# Minibinder design against a bacterial GTP-binding protein

The target is a bacterial GTP-binding protein, or possibly one domain of it.

Target sequence: MIQKHILTEEFPEFAEKIHTLKVEDAHFKKLFDEFDELDHEIYRIESDAEPAADETLNDLRVKRVHLKDGIYQYLTSK

Starting binder sequence: SEERREKLRFYRRLLRDYRREFREQKSRVRRKIEAADDEEERERYSERYARVKRNERRYIEIIERLERR

This is the structural model for those sequences.
């Protein structure tokens, strides 16, 4: 099943912190927006709403992994 | 430590979710191979299947490297 990656579901233990940081922390807001935009792009490609080469999809997935990792590191540091 | 255990859970959850995504992608491509009426089309989807498998391995290696940091 093709699914969007909802950040509070990816990080359930940080759901409350995510809501707070989205409003109070400009750096986190930027990371959140970058993740949401990237995930939406991946979703469109996986659902065939937007054509793309396999290598493009794979590069975007790698980027998403690095963003998830960076967000996790930021959440545990705060 | 609790911090180390939480980190392990995060990366293991990440691996589980992405293995599921690749399994689903492989299944979709496999169905296209099985449905192809044209040898050229079947070969194209077979090549796609091989690329999905290589990318799955690459992706898993990236996650494992991140965990080891």
């Amino acid at each position: 099943m093709i699914q969007k990656h909802i950040l509070t579901e990816e990080f359930p233990e940080f759901a409350e912190k995510i809501h707070t940081l989205k409003v109070e922390d400009a750096h986190f807001k930027k990371l959140f927006d970058e993740f949401d935009e990237l995930d939406h792009e991946i979703y469109r490609i996986e659902s065939d709403a937007e054509p793309a080469a396999d290598e493009t999809l794979n590069d975007l997935r790698v980027k998403r992994v690095h963003l998830k990792d960076g967000i996790y590191q930021y959440l545990t540091s705060k | 430590s609790e911090e180390r255990r939480e980190k392990l859970r995060f990366y293991r959850r990440l691996l589980r979710d992405y293995r599921r995504e690749f399994r689903e992608q492989k299944s979709r491509v496999r169905r296209k191979i099985e449905a192809a009426d044209d040898e050229e089309e079947r070969e194209r989807y077979s090549e796609r299947y091989a690329r999905v498998k290589r990318n799955e391995r690459r992706y898993i290696e990236i996650i494992e490297r991140l965990e080891r940091r």

All structures and binding effects described here are predicted by computation, and none has been measured.

## Step 1: N55T

N55, on helix 2 of the binder, rests against target N58 and hydrogen bonds to it. With threonine in its place, the modelled interface is about as good as before, so the starting design remains the reference, the best design so far and the basis for the next change. T55 keeps the contact without the hydrogen bond, which suggests that this bond adds little.

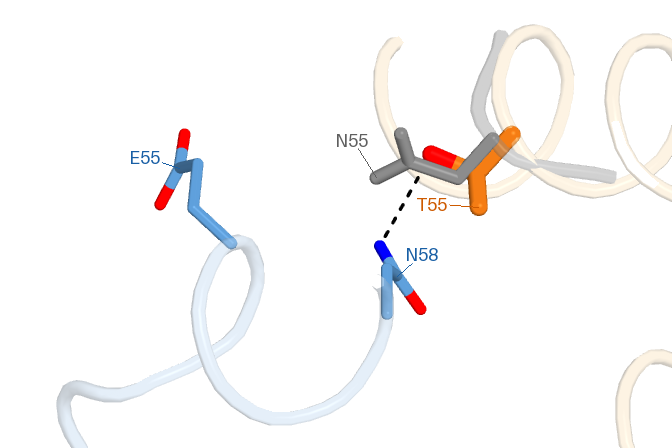
N55T beside target E55 and N58, with the old side chain in gray, the new one in orange and target residues in blue. The close-ups each come from a single predicted structure, whose polar contacts are dashed; some don't hold up in repeat predictions, and the text doesn't count them.

## Step 2: L66Q

Binder L66, late in helix 2, lies against target D69. Changing it to glutamine is predicted to diminish binding sharply, and the leucine stays. The variant cannot be placed reliably on the target, so its contacts are unknown. Although D69 is charged, this spot may need a nonpolar side chain to cover the target's helix.

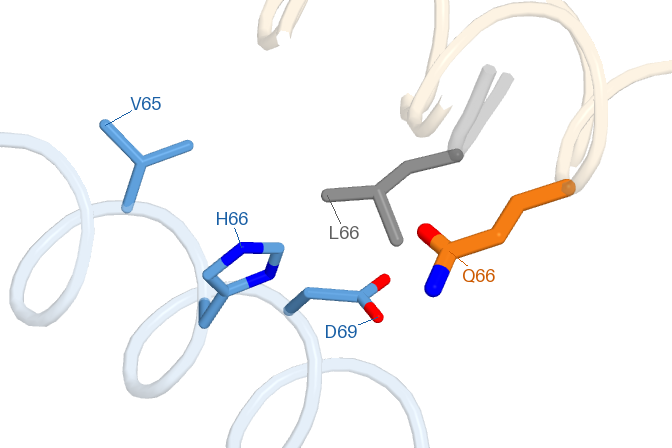
L66Q with target V65, H66 and D69.

## Step 3: F22Y

This change adds a hydroxyl to binder F22, a helix 1 residue that only grazes target R61. The modelled interface deteriorates severely, and the reference is unchanged. No dependable binding geometry emerges. So light a contact hardly explains the loss, but the hydroxyl may be difficult to accommodate in the surrounding packing, including the binder's own.

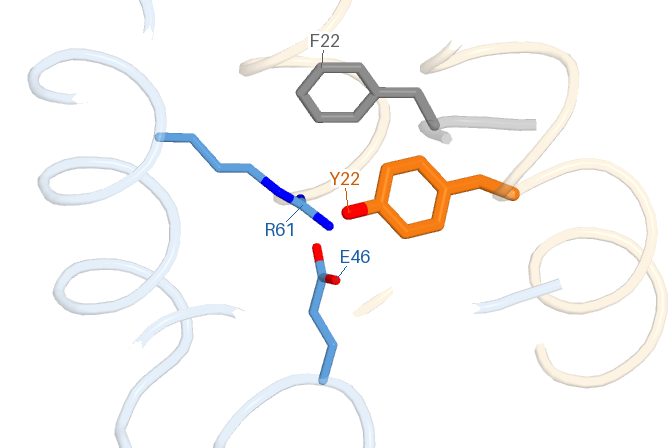
F22Y overlaid on the reference pose, with target E46 and R61.

## Step 4: Y11F

Binder Y11 hydrogen bonds from helix 1 to target D69, and phenylalanine removes its hydroxyl. The change is expected to reduce affinity and is dropped. F11 makes only faint contact with D69, while binder R20 gains a hydrogen bond to target Q3. The bond to D69 is probably worth more than the one gained.

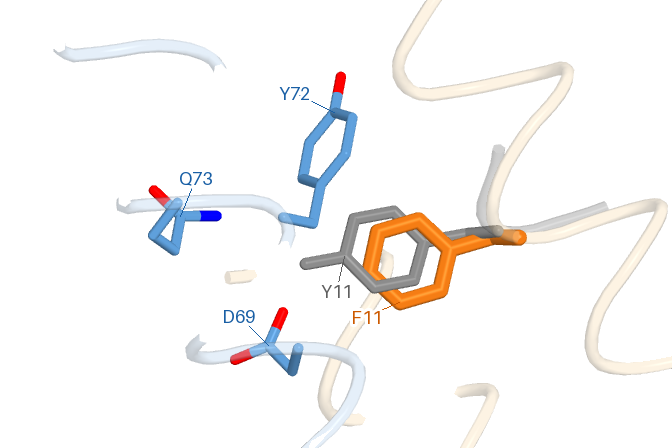
Y11F near target D69, Y72 and Q73.

## Step 5: L14Y

Tyrosine replaces binder L14, which sits on helix 1 against target K68. Predicted binding falls steeply, so the reference keeps L14. The variant has no trustworthy bound arrangement to inspect. Leucine suits the hydrocarbon stretch of a lysine side chain, and a large, rigid ring may not fit the same space.

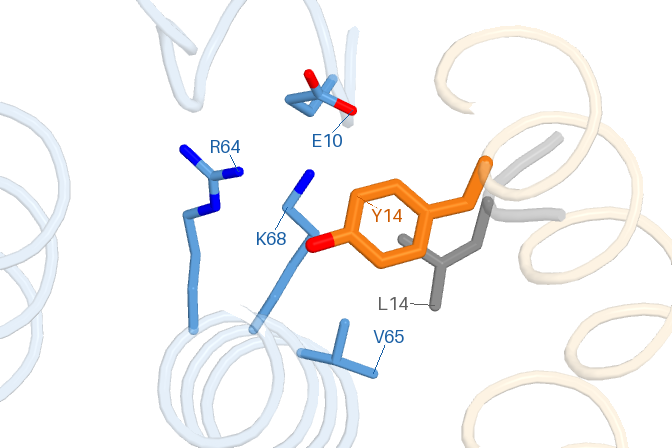
L14Y among target E10, R64, V65 and K68.

## Step 6: Y59L

On helix 2, binder Y59 presses against target R61, V62 and V65 and hydrogen bonds to the backbone of R61. With leucine here the modelled interface improves, and this variant becomes the reference.

L59 meets the same residues without the hydrogen bond, and binder R13 gains contact with target P12. The valines and the stem of the arginine form a largely nonpolar patch, which a compact aliphatic side chain probably fits better than tyrosine does.

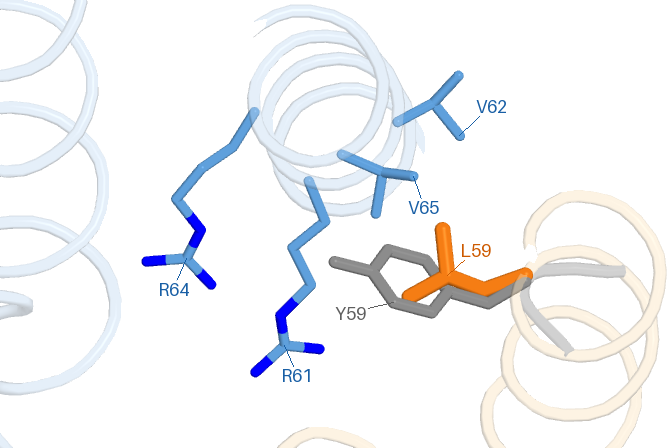
Y59L with target R61, V62, R64 and V65.

## Step 7: R69Y

The binder's C-terminal residue, R69, forms a salt bridge with target D69. Tyrosine at this position is expected to reduce affinity greatly and is not adopted.

Y69 finds no lasting partner, and other contacts shift. Binder K7 loses its backbone hydrogen bond to target Y72, and binder F10 loses contact with target D69 and Y72. In exchange, binder Y11 leans on target D69, binder R54 pairs with target E55, and binder N55 makes a backbone hydrogen bond to target N58. The terminal salt bridge may help hold this end of the binder in place.

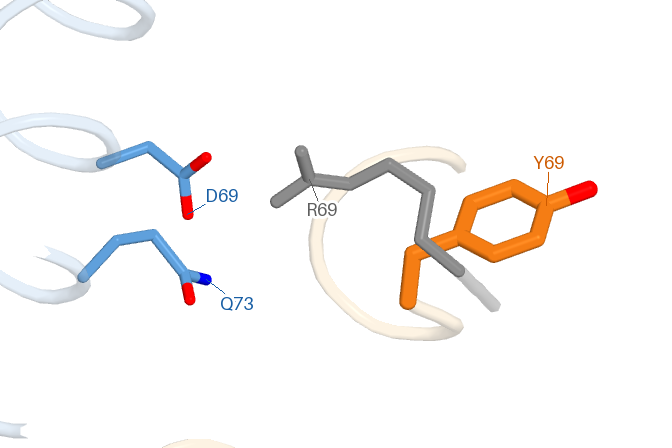
R69Y beside target D69 and Q73.

## Step 8: F22L

In the current reference, binder F22 lies against target R61. Substituting leucine makes the modelled interface deteriorate badly, and F22 is retained. The variant's position on the target is uncertain. Since tyrosine also fares poorly, the site seems to need an aromatic ring with no polar tip, perhaps to support both R61 and the binder's own helices.

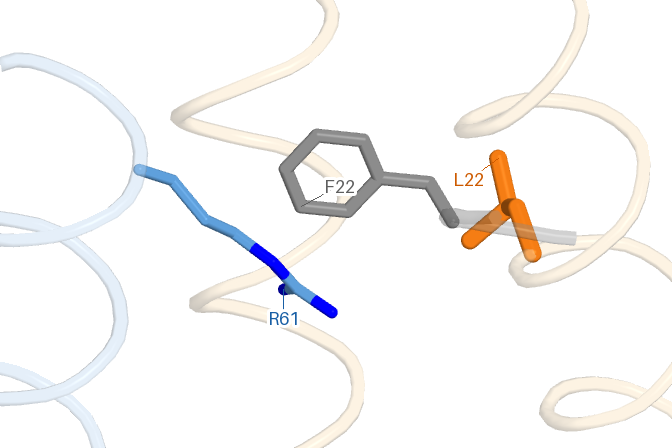
F22L overlaid on the reference pose, with target R61.

## Step 9: E6L

Binder E6, early in helix 1, just brushes target F14 and Y72. A change to leucine is predicted to boost binding, and the reference now carries E6L/Y59L.

L6 settles against target E13 and F14. Binder R9 gains a salt bridge to target E13, and binder R13 moves its packing from target P12 to E10. Leucine probably offers F14 a better nonpolar partner while removing a negative charge from an acidic neighborhood.

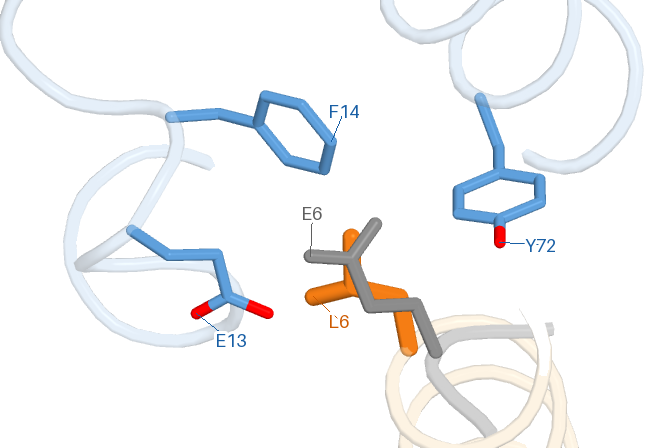
E6L with target E13, F14 and Y72.

## Step 10: L6F

Phenylalanine now replaces binder L6, which contacts target E13 and F14. Expected affinity drops, so leucine is kept. F6 only skims target E13, F14 and Y72. Farther away, target R61 loses a backbone hydrogen bond from binder Y18 and a salt bridge with binder E21, and binder R48 loses its close packing with target D54. Shape apparently matters here as well as hydrophobicity.

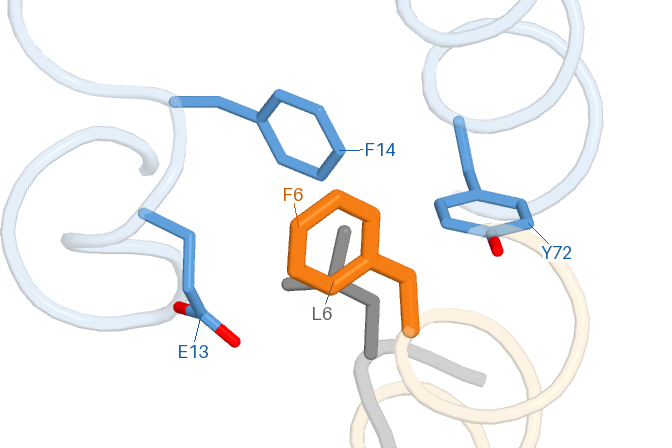
L6F near target E13, F14 and Y72.

## Step 11: I62L

Binder I62, on helix 2, touches target V62. Exchanging it for its isomer leucine leaves predicted binding essentially level, and the reference stands. L62 contacts target V65 and H66 instead, so one patch of packing seems to substitute for another of similar value.

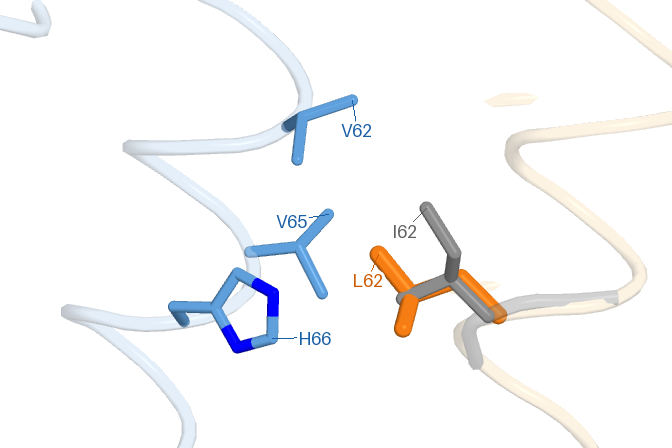
I62L with target V62, V65 and H66.

## Step 12: R48N

On helix 2, binder R48 lies along target D54 and forms a salt bridge with it. Asparagine is expected to make little difference to affinity and is not carried forward. N48 scarcely reaches D54, and binder Y18 loses its hydrogen bond to the backbone of target R61. The salt bridge may be dispensable because binder R51 also pairs with D54 in the reference.

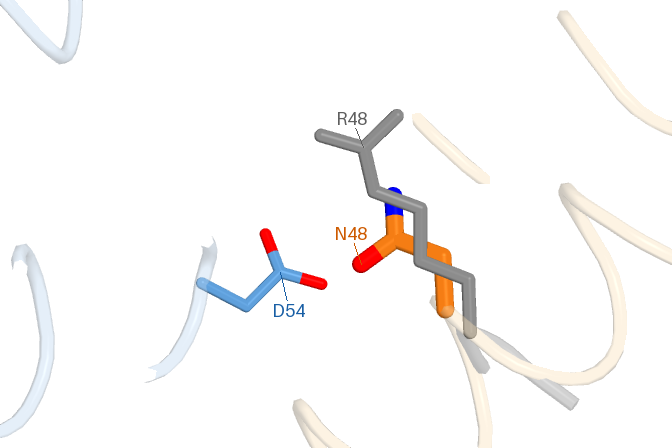
R48N beside target D54.

## Step 13: R69L

Leucine takes the place of binder R69, the salt-bridge partner of target D69. The modelled interface deteriorates drastically, and the arginine stays. L69 holds no stable contact with the target. An aromatic and an aliphatic replacement now give similar losses, which points to the missing charge pair as their common cause.

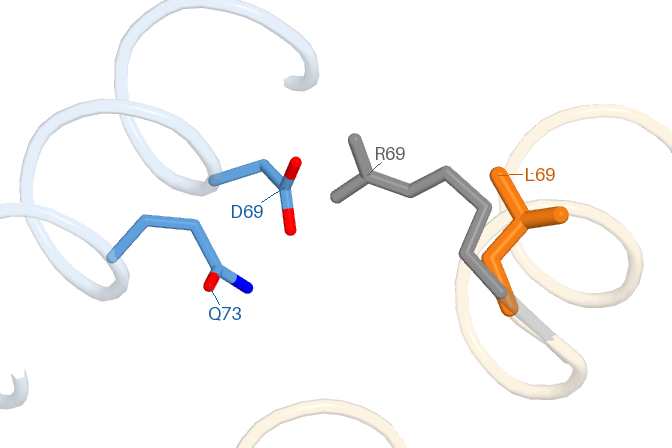
R69L with target D69 and Q73.

## Step 14: R51K

Binder R51, on helix 2, makes a salt bridge to target D54, and lysine preserves its charge. Predicted affinity hardly moves, leaving the reference as it is. K51 does not engage the target consistently, and the hydrogen bond from binder Y18 to the backbone of target R61 disappears again. Together with step 12, this suggests that neither arginine near D54 is essential by itself.

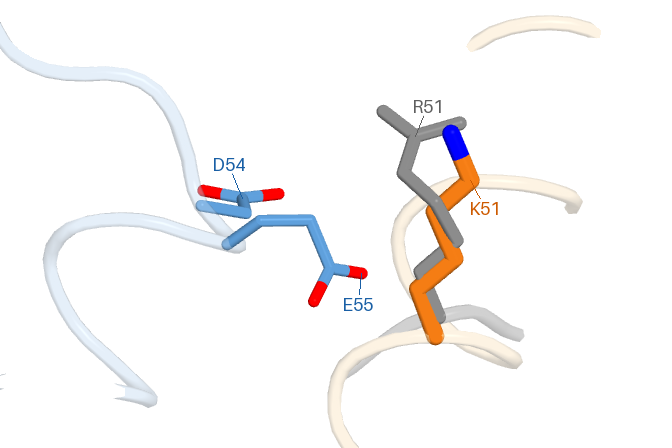
R51K near target D54 and E55.

## Step 15: L14K

Binder L14, in contact with target K68, is changed to lysine. This is predicted to diminish binding severely, and the change is discarded. The complex is too uncertain for contacts to be read. Repulsion from K68 is plausible, but neutral tyrosine also does badly, so the broader requirement is probably a nonpolar side chain of moderate size.

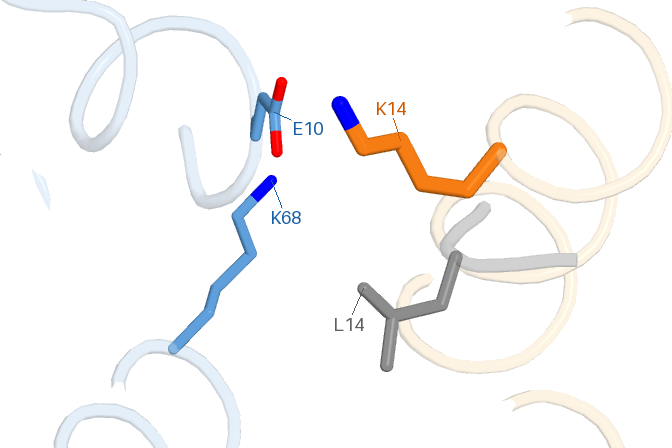
L14K with target E10 and K68.

## Step 16: R28K

Binder R28, on helix 1, has only glancing contact with target I2 and E46. Lysine here is expected to enhance affinity, making E6L/R28K/Y59L the reference.

K28 hydrogen bonds to the backbone of target E46 and forms a salt bridge with D48 in a target loop, while binder R51 loses its bridge to target D54. The charge is unchanged, so the gain likely comes from geometry, with the shorter side chain placing its amino group within reach of both partners.

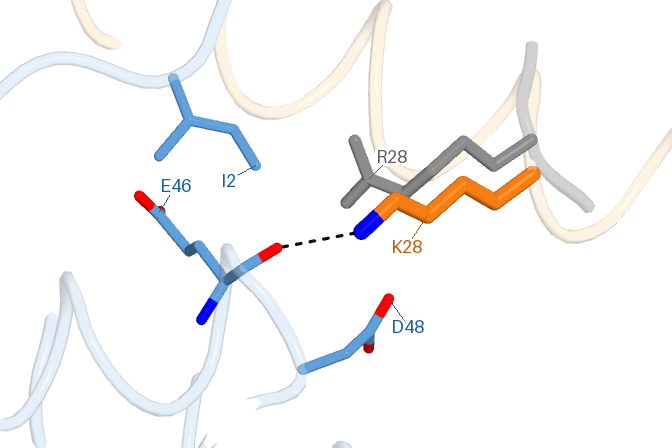
R28K among target I2, E46 and D48.

## Step 17: Y18A

Binder Y18, in the middle of helix 1, lies across target R61, R64 and V65, with hydrogen bonds to R64 and the backbone of R61. When it is cut back to alanine, the modelled interface improves, and the change joins the reference.

A18 has no persistent contact with the target, so the contacts do not explain the gain. One possibility is that removing the bulky ring lets the neighboring side chains seat more comfortably.

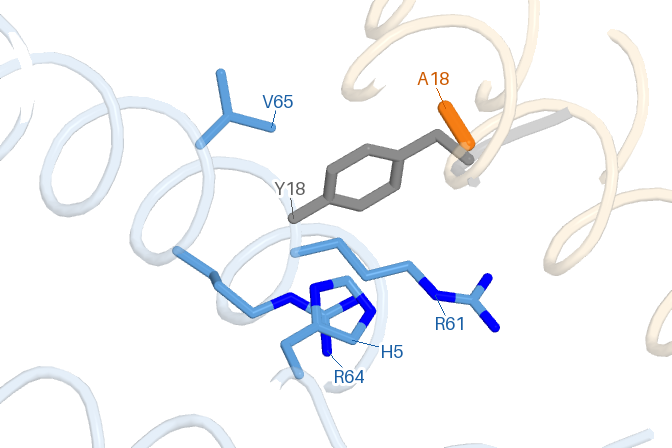
Y18A with target H5, R61, R64 and V65.

## The resulting design

The best design overall is E6L/Y18A/R28K/Y59L. Its interface is modelled with confidence, and it is predicted to bind far better than the starting design.

Final binder sequence: SEERRLKLRFYRRLLRDARREFREQKSKVRRKIEAADDEEERERYSERYARVKRNERRLIEIIERLERR

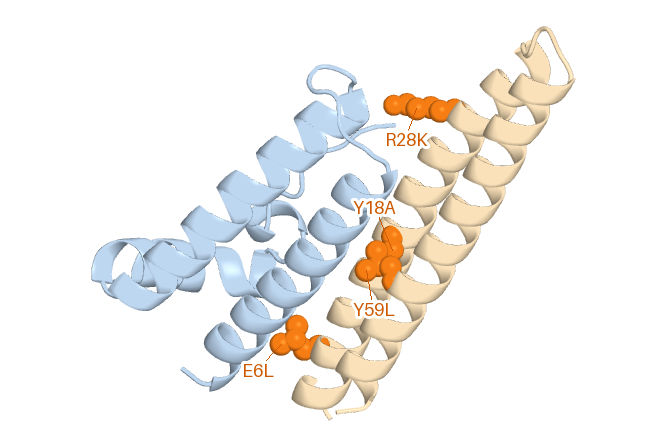
The whole final complex, with the target in pale blue, the binder in pale orange and the side chains of E6L/Y18A/R28K/Y59L as orange spheres.

## What this target wants from a binder

The predictions favor medium-sized aliphatic side chains at much of the interface: binder L6 against target E13 and F14, binder L14 against target K68, binder L59 on target R61, V62 and V65, and binder L66 by target H66 and D69. Binder position 22 favors phenylalanine next to target R61. Binder F10 also sits among target F11, K68, D69 and Y72, although no step tests it.

The favored polar contacts depend on placement. Target D69 is best served by a hydrogen bond from binder Y11 and a salt bridge from binder R69, and target E46 and D48 by a lysine at binder position 28. Binder positions 48, 51, 55 and 62 each tolerate the one alternative tried.

The predictions argue against aromatic rings at binder positions 6, 14, 18 and 59, where the smaller leucine, or alanine at 18, does better even when a hydrogen bond is given up. They also disfavor glutamate at 6, lysine at 14, glutamine at 66, tyrosine or leucine at 22, and losing the hydroxyl at 11 or the positive charge at 69.